The target is a protein from Thalassorhabdomicrobium marinisediminis annotated as containing an antitoxin Xre/MbcA/ParS-like toxin-binding domain. Its site combines helical surfaces with an adjoining loop, and is approached here by an antibody Fv.

Target sequence: MSEEAWAEARGPDSAGPLSQDQLLRLSGILGIYQSLELFFSKPMARDWLTKPNDGPLFGGLRPVDAALAGGLPMIVQIRDHVDALLQGN

Starting Fv: VH: EVQLVESGGGLVQPGGSLRLSCAASGFTLSSYGMSWVRQAPGKGLEWVSVIRTKGRTYYADSVKGRFTISRHNSKNTLYLQMNSLRAEDTAVYYCARLDMLYLVWGQGTTVTVSS VL: DIVMTQSPSFLSASVGDRVTITCRASQGISGFLAWYQQKPGKAPKLLIYAADKLQSGVPSRFSGSGSGTEFTLTISSLQPEDFATYYCQQSYDWPPVTFGQGTKLEIK

Computed backbone of the complex, before any changes:
């Protein structure tokens, strides 16, 4: 979501012109980042989200792009994947 | 559960050809980046080739034009076609699965190029 | 290409010693570094990923540290079965995947 689209969506009044789906996607992506920061440095957490990933969930996409394209179902899968890598080991 | 089993190594004369295979189990091979890494006797690990999830292939300069990486998705198998073999290609060849964090290794198959 | 340089190339130590192996990257790799152990005639075995995360089933005497360009693998109390060659590997920027030249650890 572009900075301009974000700014326009917020408008002068609160009511949040952002759809509930957009808010949930943003919250989900922040949740993924927070999980990554529990185990990785901030630069590594950012790089993991923004570098192409040749794993099964991502198919060569950056995880952040996969999350934006796939919405909440993908975000849940990514969170489960991240949690399993970082906590289940 | 995840396993990579290489085969197809052997003794071959300089200028000859071999095709290495890597049978994958416990995961879908086409969903990952896949690589070949080799190790000459008494030497370190040397990357040889990779096929990315989307299918693009890359090669080390030392093998470019002579080696071809490929995969057969329904057989869940990775291949390395090696042509115009040279003595310096003598090594153990490992199949490896790639992601952002580490490699998963097969057991290796030995290629010996000798007269 | 990111060049990975290990030091030392060869190390001799006694059982019970604390051993440190260093890996240096030619450019920043955040924490995208793995350590492998390789015994003669065997495939490399993952010890540490993401610079400091211990792989399941690896003894706790192994640890990793570092970020950016300088990384260490430490064995806190060397055991006879730790005789092996150790490699670092970056996963920050590939192709190519690049490895350190290896550190051969011999037990006195």
């Amino acid at each position: 979501m572009s900075e301009e689209a974000w700014a326009e969506a917020r408008g002068p009044d609160s009511a949040g012109p952002l759809s509930q789906d957009q808010l949930l996607r943003l919250s989900g992506i922040l949740g993924i980042y927070q999980s990554l920061e529990l185990f990785f440095s901030k630069p590594m957490a950012r790089d993991w989200l923004t570098k192409p990933n040749d794993g099964p969930l991502f198919g060569g996409l950056r995880p952040v792009d996969a999350a934006l394209a796939g919405g909440l179902p993908m975000i849940v899968q990514i969170r489960d994947h991240v949690d399993a890598l970082l906590q289940g080991n | 559960e995840v396993q990579l089993v290489e085969s197809g190594g052997g003794l071959v004369q300089p200028g000859g050809s071999l095709r290495l295979s890597c049978a994958a189990s416990g995961f879908t091979l086409s969903s990952y980046g896949m690589s070949w890494v080799r190790q000459a006797p008494g030497k370190g690990l040397e990357w040889v080739s990779v096929i990315r999830t989307k299918g693009r292939t890359y090669y080390a300069d030392s093998v470019k034009g002579r080696f071809t990486i490929s995969r057969h998705n329904s057989k869940n198998t990775l291949y390395l076609q090696m042509n115009s073999l040279r003595a310096e290609d003598t090594a153990v060849y490992y199949c490896a699965r790639l992601d952002m964090l580490y490699l998963v290794w097969g057991q290796g198959t030995t290629v010996t190029v000798s007269s | 290409d990111i060049v990975m340089t290990q030091s030392p190339s060869f190390l001799s130590a006694s059982v019970g010693d604390r051993v440190t192996i260093t890996c240096r990257a030619s450019q920043g790799i955040s924490g995208f570094l793995a350590w492998y152990q390789q015994k003669p005639g065997k495939a490399p075995k993952l010890l540490i990923y993401a610079a400091d995360k211990l792989q399941s089933g690896v003894p706790s005497r192994f640890s990793g540290s570092g970020s950016g360009t300088e990384f260490t693998l430490t064995i806190s109390s060397l055991q006879p079965e730790d005789f092996a060659t150790y490699y670092c590997q970056q996963s920050y920027d590939w192709p190519p995947v690049t490895f350190g030249q290896g550190t051969k650890l011999e037990i006195k």

All structures and binding outcomes are predictions, with no affinity measurements behind them. Numbering is sequential along each chain, and residues without a heavy-chain or light-chain label belong to the target. Each mutant is made from and compared with the reference, the best design so far.

Heavy-chain R52T with light-chain Y92P is predicted to be severely damaging. In the reference, the CDR-H2 arginine forms a salt bridge with D54, while the CDR-L3 tyrosine lies against K51 and hydrogen-bonds to it through its backbone. The mutant cannot be placed reliably. Threonine has no charge and proline restricts the backbone, so either could be responsible.

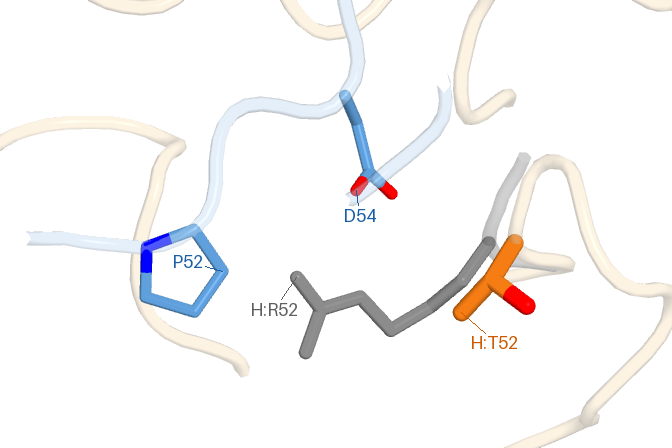
Heavy-chain R52T, overlaid on the reference pose near P52 and D54, with the old side chain gray, the new one orange and target residues blue. These views use one predicted model apiece and draw its polar contacts as dashes; the text follows the consensus of the predictions, so the two can differ.

Light-chain G31R ranks far worse. The CDR-L1 glycine only grazes M44, and with arginine no dependable binding mode emerges. A long, charged side chain may simply not fit beside this hydrophobic residue.

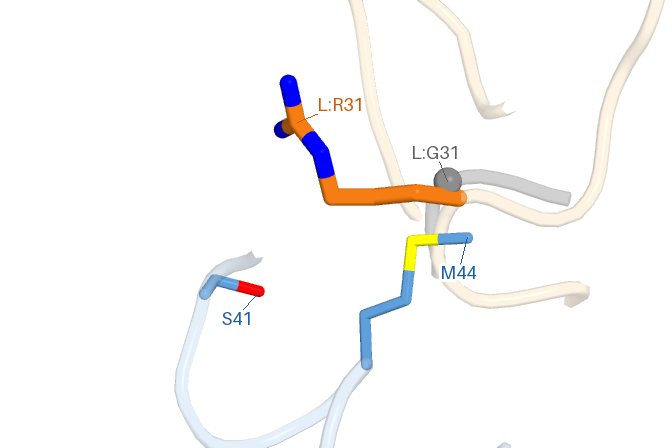
Light-chain G31R with target S41 and M44.

Heavy-chain S31N is predicted to be tolerated, leaving the reference unchanged. Both small polar residues rest on P56 from CDR-H1, and the loss of packing between heavy-chain T53 and D54 has little apparent cost.

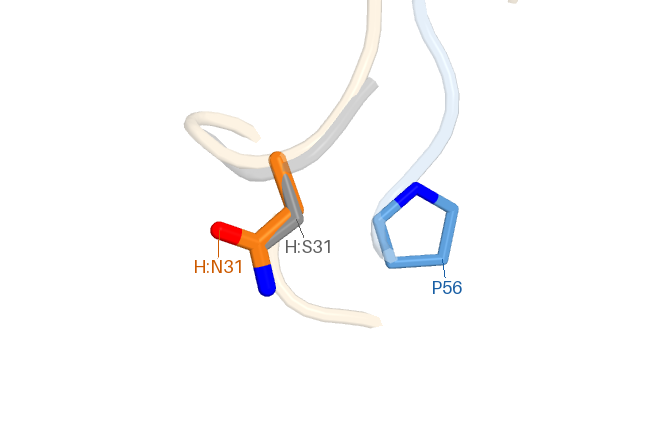
Heavy-chain S31N with target P56.

With heavy-chain G33D and light-chain F32Y, the modelled interface deteriorates sharply. The glycine makes a main-chain hydrogen bond with D54, and the phenylalanine covers M44, D47 and W48. The mutant's orientation is uncertain, but acid repelling acid and a hydroxyl entering a largely nonpolar contact are both plausible causes.

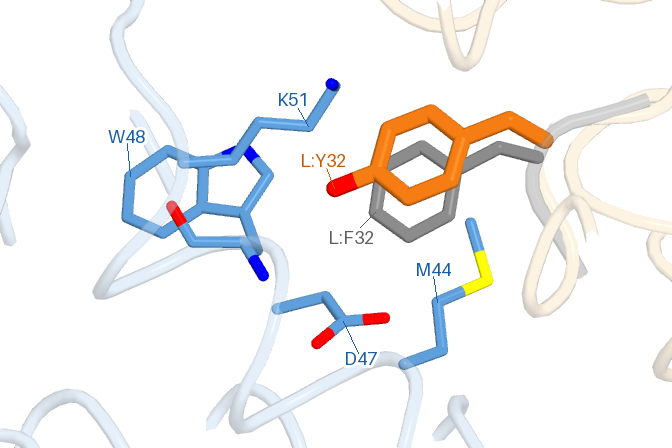
Light-chain F32Y with target M44, D47, W48 and K51.

Heavy-chain R52N plus light-chain K53F is predicted to bind much more weakly. No credible complex is obtained. Asparagine cannot keep the salt bridge to D54, and phenylalanine cannot reproduce the CDR-L2 lysine's hydrogen bond to the F39 backbone, even if it could replace its packing on F39 and F40.

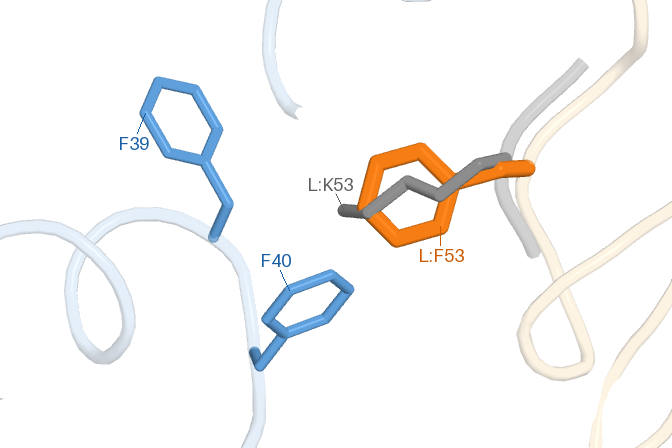
Light-chain K53F with target F39 and F40.

Light-chain A50V with light-chain Y92L ranks better and becomes the reference. Alanine touches F40 and M44, whereas valine touches only M44. Leucine gives up the backbone hydrogen bond to K51 but packs against both K51 and D47. Nearby, heavy-chain T53 and light-chain W94 gain hydrogen bonds to D54, and light-chain S30 reaches P43, although light-chain F32 and K53 lose some packing. The benefit may come from a better seating of the whole Fv, and cannot be assigned to either mutation.

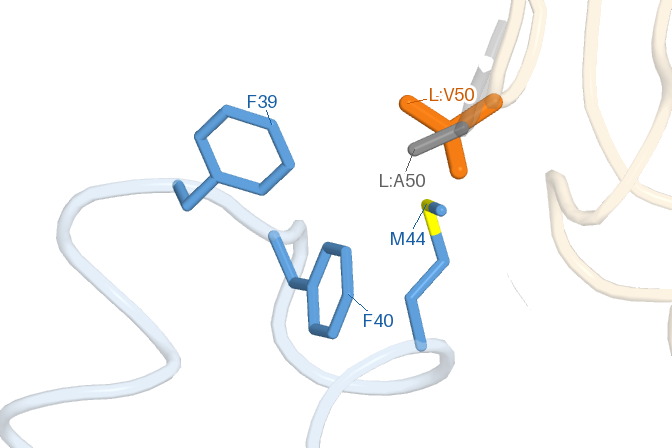
Light-chain A50V with target F39, F40 and M44.

Heavy-chain S31I with heavy-chain R52Y ranks far worse, and its position on the target is unresolved. Isoleucine adds branched bulk where serine meets P56, while tyrosine removes the charge facing D54. Loss of that salt bridge is a recurring suspect, though never tested alone.

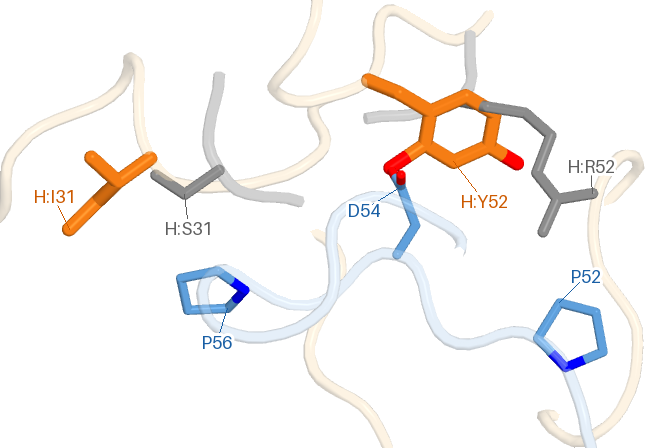
Heavy-chain R52Y and S31I with target P52, D54 and P56.

Heavy-chain Y32S together with light-chain L92N is predicted to be highly damaging. The tyrosine lies over G55 and P56, and the leucine against D47 and K51. The mutant has no trustworthy placement, perhaps because both replacements trade nonpolar surface for polar groups.

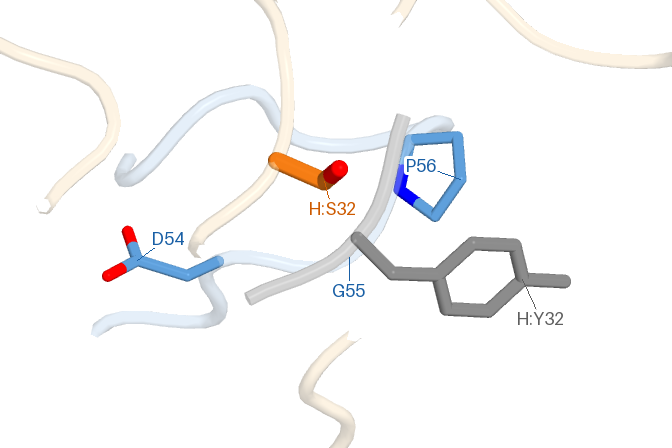
Heavy-chain Y32S with target D54, G55 and P56.

For heavy-chain R52K with heavy-chain T53E, the modelled interface deteriorates greatly. Lysine still touches D54 but forms no salt bridge, despite its charge. Glutamate keeps threonine's packing on D54 and G59 but loses every hydrogen bond to D54, and brings a like charge close to it. Proximity without the polar network appears insufficient.

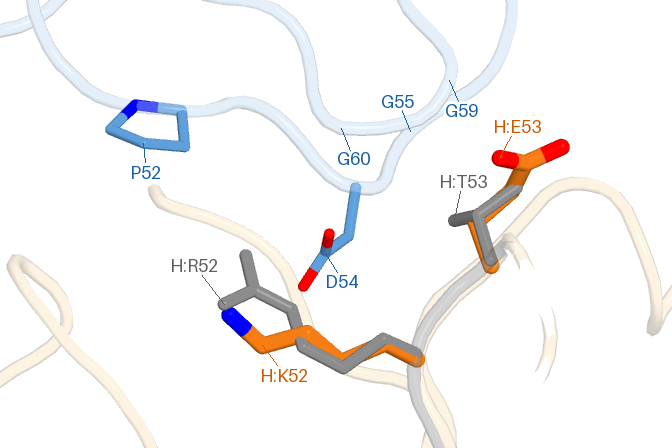
Heavy-chain T53E and R52K with target P52, D54, G55, G59 and G60.

Heavy-chain Y32V with light-chain D93E is predicted to be advantageous, and both mutations are carried forward. Valine preserves the contact with G55 and P56, so an aromatic ring seems unnecessary there. In CDR-L3, aspartate has no lasting target contact, whereas glutamate, one methylene longer, forms a salt bridge with K51. Packing also appears between heavy-chain K54 and G60, heavy-chain M100 and K51, and light-chain F32 and F40. The new ion pair is an attractive explanation, but is not isolated.

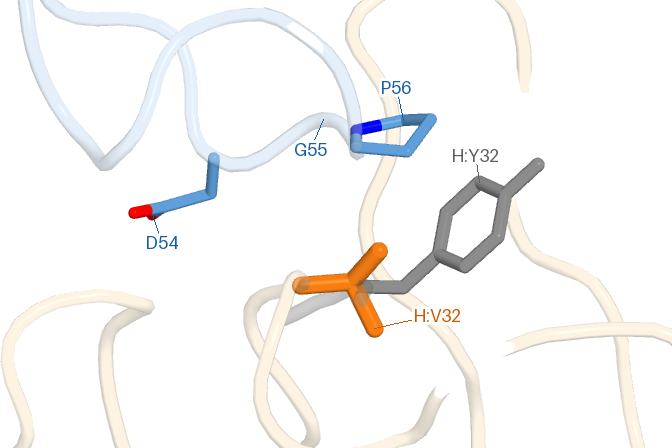
Heavy-chain Y32V with target D54, G55 and P56.

Heavy-chain T53S with light-chain S56R ranks about level with the reference and is not retained. Serine keeps a hydroxyl and most of the bonding to D54, exchanging a hydrogen bond to that residue's backbone for one to the backbone of G60. The arginine merely brushes N89 from a CDR-L2 position that previously had no regular contact.

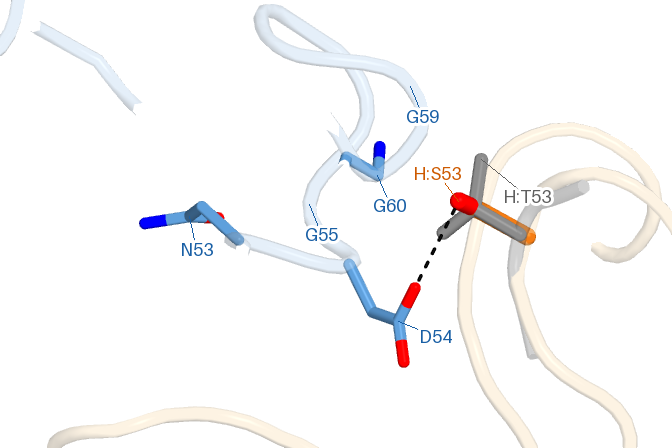
Heavy-chain T53S with target N53, D54, G55, G59 and G60.

Heavy-chain Y102G with light-chain F32Y is predicted to bind far more weakly. Glycine removes a slight CDR-H3 contact with N89 and may loosen the loop. In this reference, light-chain F32 spans F40, M44, D47 and W48; tyrosine hydrogen-bonds to the M44 backbone but packs only on that residue. Heavy-chain M100 also leaves K51. The added bond may be poor compensation for the lost packing.

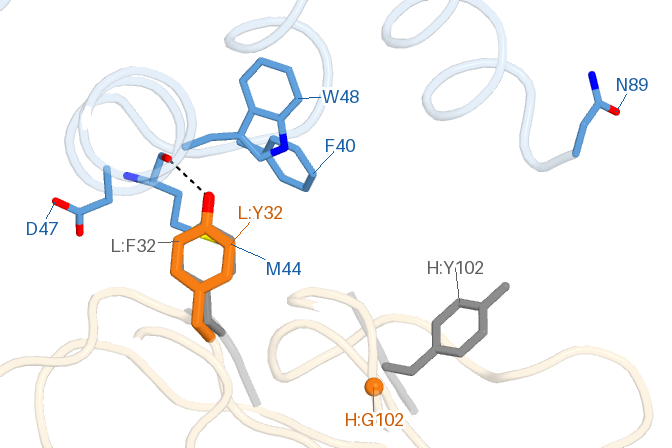
Light-chain F32Y and heavy-chain Y102G with target F40, M44, D47, W48 and N89.

With light-chain Y49A, the modelled interface improves, giving a new reference. This framework tyrosine hydrogen-bonds to the N89 backbone, while alanine only skims L86. In exchange, heavy-chain L101 packs on L86, and heavy-chain Y102 packs on L85 and bonds to its backbone. Removing the ring probably lets CDR-H3 settle against these leucines, outweighing the contacts lost at F40, P43 and K51.

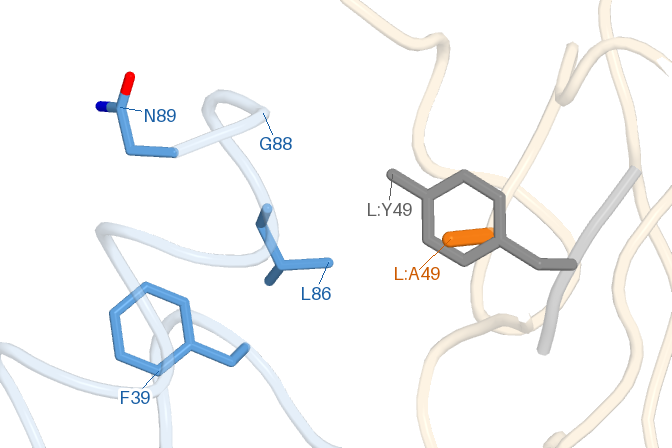
Light-chain Y49A with target F39, L86, G88 and N89.

Light-chain L92I is predicted to be tolerated but offers no gain, so leucine stays. Both isomers pack on D47 and K51. Heavy-chain M100 regains K51 while light-chain E93 loses its salt bridge, suggesting that this ion pair is replaceable.

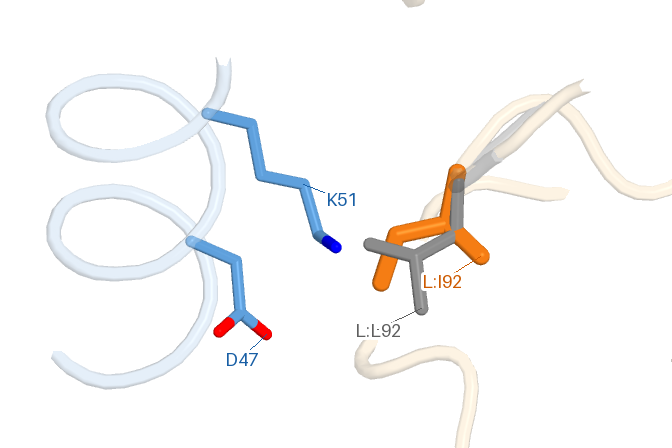
Light-chain L92I with target D47 and K51.

Heavy-chain R97L with light-chain S56D ranks far worse. Leucine loses the CDR-H3 arginine's marginal contact with L85, and aspartate grazes Q87 and N89 where serine grazes only Q87. Heavy-chain T53 and K54 withdraw from G60, and light-chain K53 from L86. These modest changes do not readily explain so large a decline.

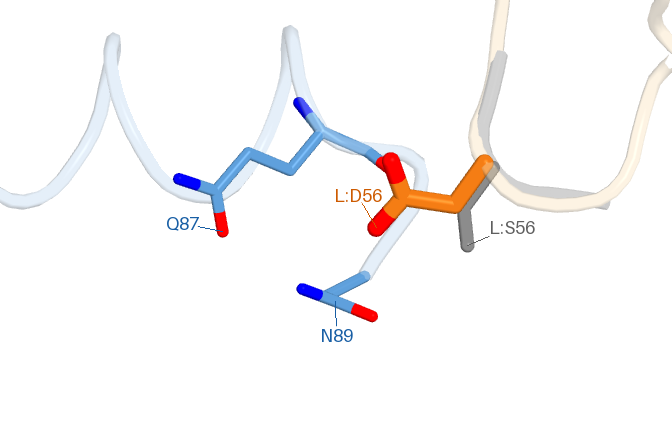
Light-chain S56D with target Q87 and N89.

The best design carries heavy-chain Y32V and light-chain Y49A, A50V, Y92L and D93E. It ranks far better than the starting Fv, and its interface is modelled with confidence.

Final Fv: VH: EVQLVESGGGLVQPGGSLRLSCAASGFTLSSVGMSWVRQAPGKGLEWVSVIRTKGRTYYADSVKGRFTISRHNSKNTLYLQMNSLRAEDTAVYYCARLDMLYLVWGQGTTVTVSS VL: DIVMTQSPSFLSASVGDRVTITCRASQGISGFLAWYQQKPGKAPKLLIAVADKLQSGVPSRFSGSGSGTEFTLTISSLQPEDFATYYCQQSLEWPPVTFGQGTKLEIK

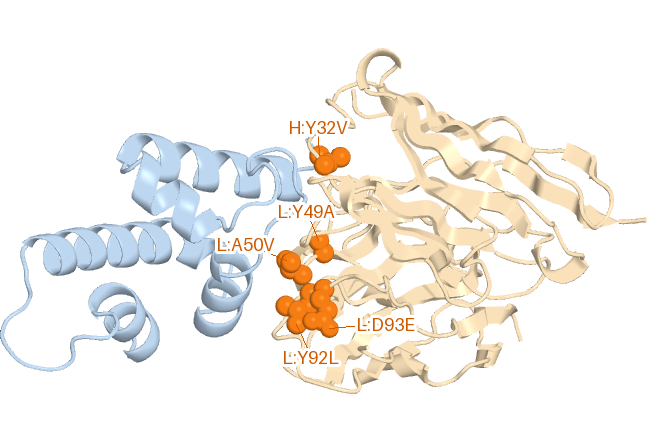
The final complex, with the target pale blue, the Fv pale orange and side chains that differ from the start as orange spheres.

The predictions favor a binder that surrounds D54 with polar partners: arginine at heavy-chain 52, a small hydroxyl residue at heavy-chain 53, the backbone of heavy-chain G33, and light-chain W94. Nonpolar surface suits the neighboring contacts, with heavy-chain V32 over G55 and P56, light-chain F32 and V50 at M44, and heavy-chain M100 at W48. K51 is well served by leucine or isoleucine at light-chain 92, with glutamate at light-chain 93 available for a salt bridge. A small residue at light-chain 49 appears to let heavy-chain L101 and Y102 engage L85 and L86.

The predictions disfavor arginine at light-chain 31. They also argue against replacing heavy-chain R52 or R97, placing acids near D54, putting tyrosine at light-chain 32, or shrinking heavy-chain Y102, although each of these warnings rests on paired mutations.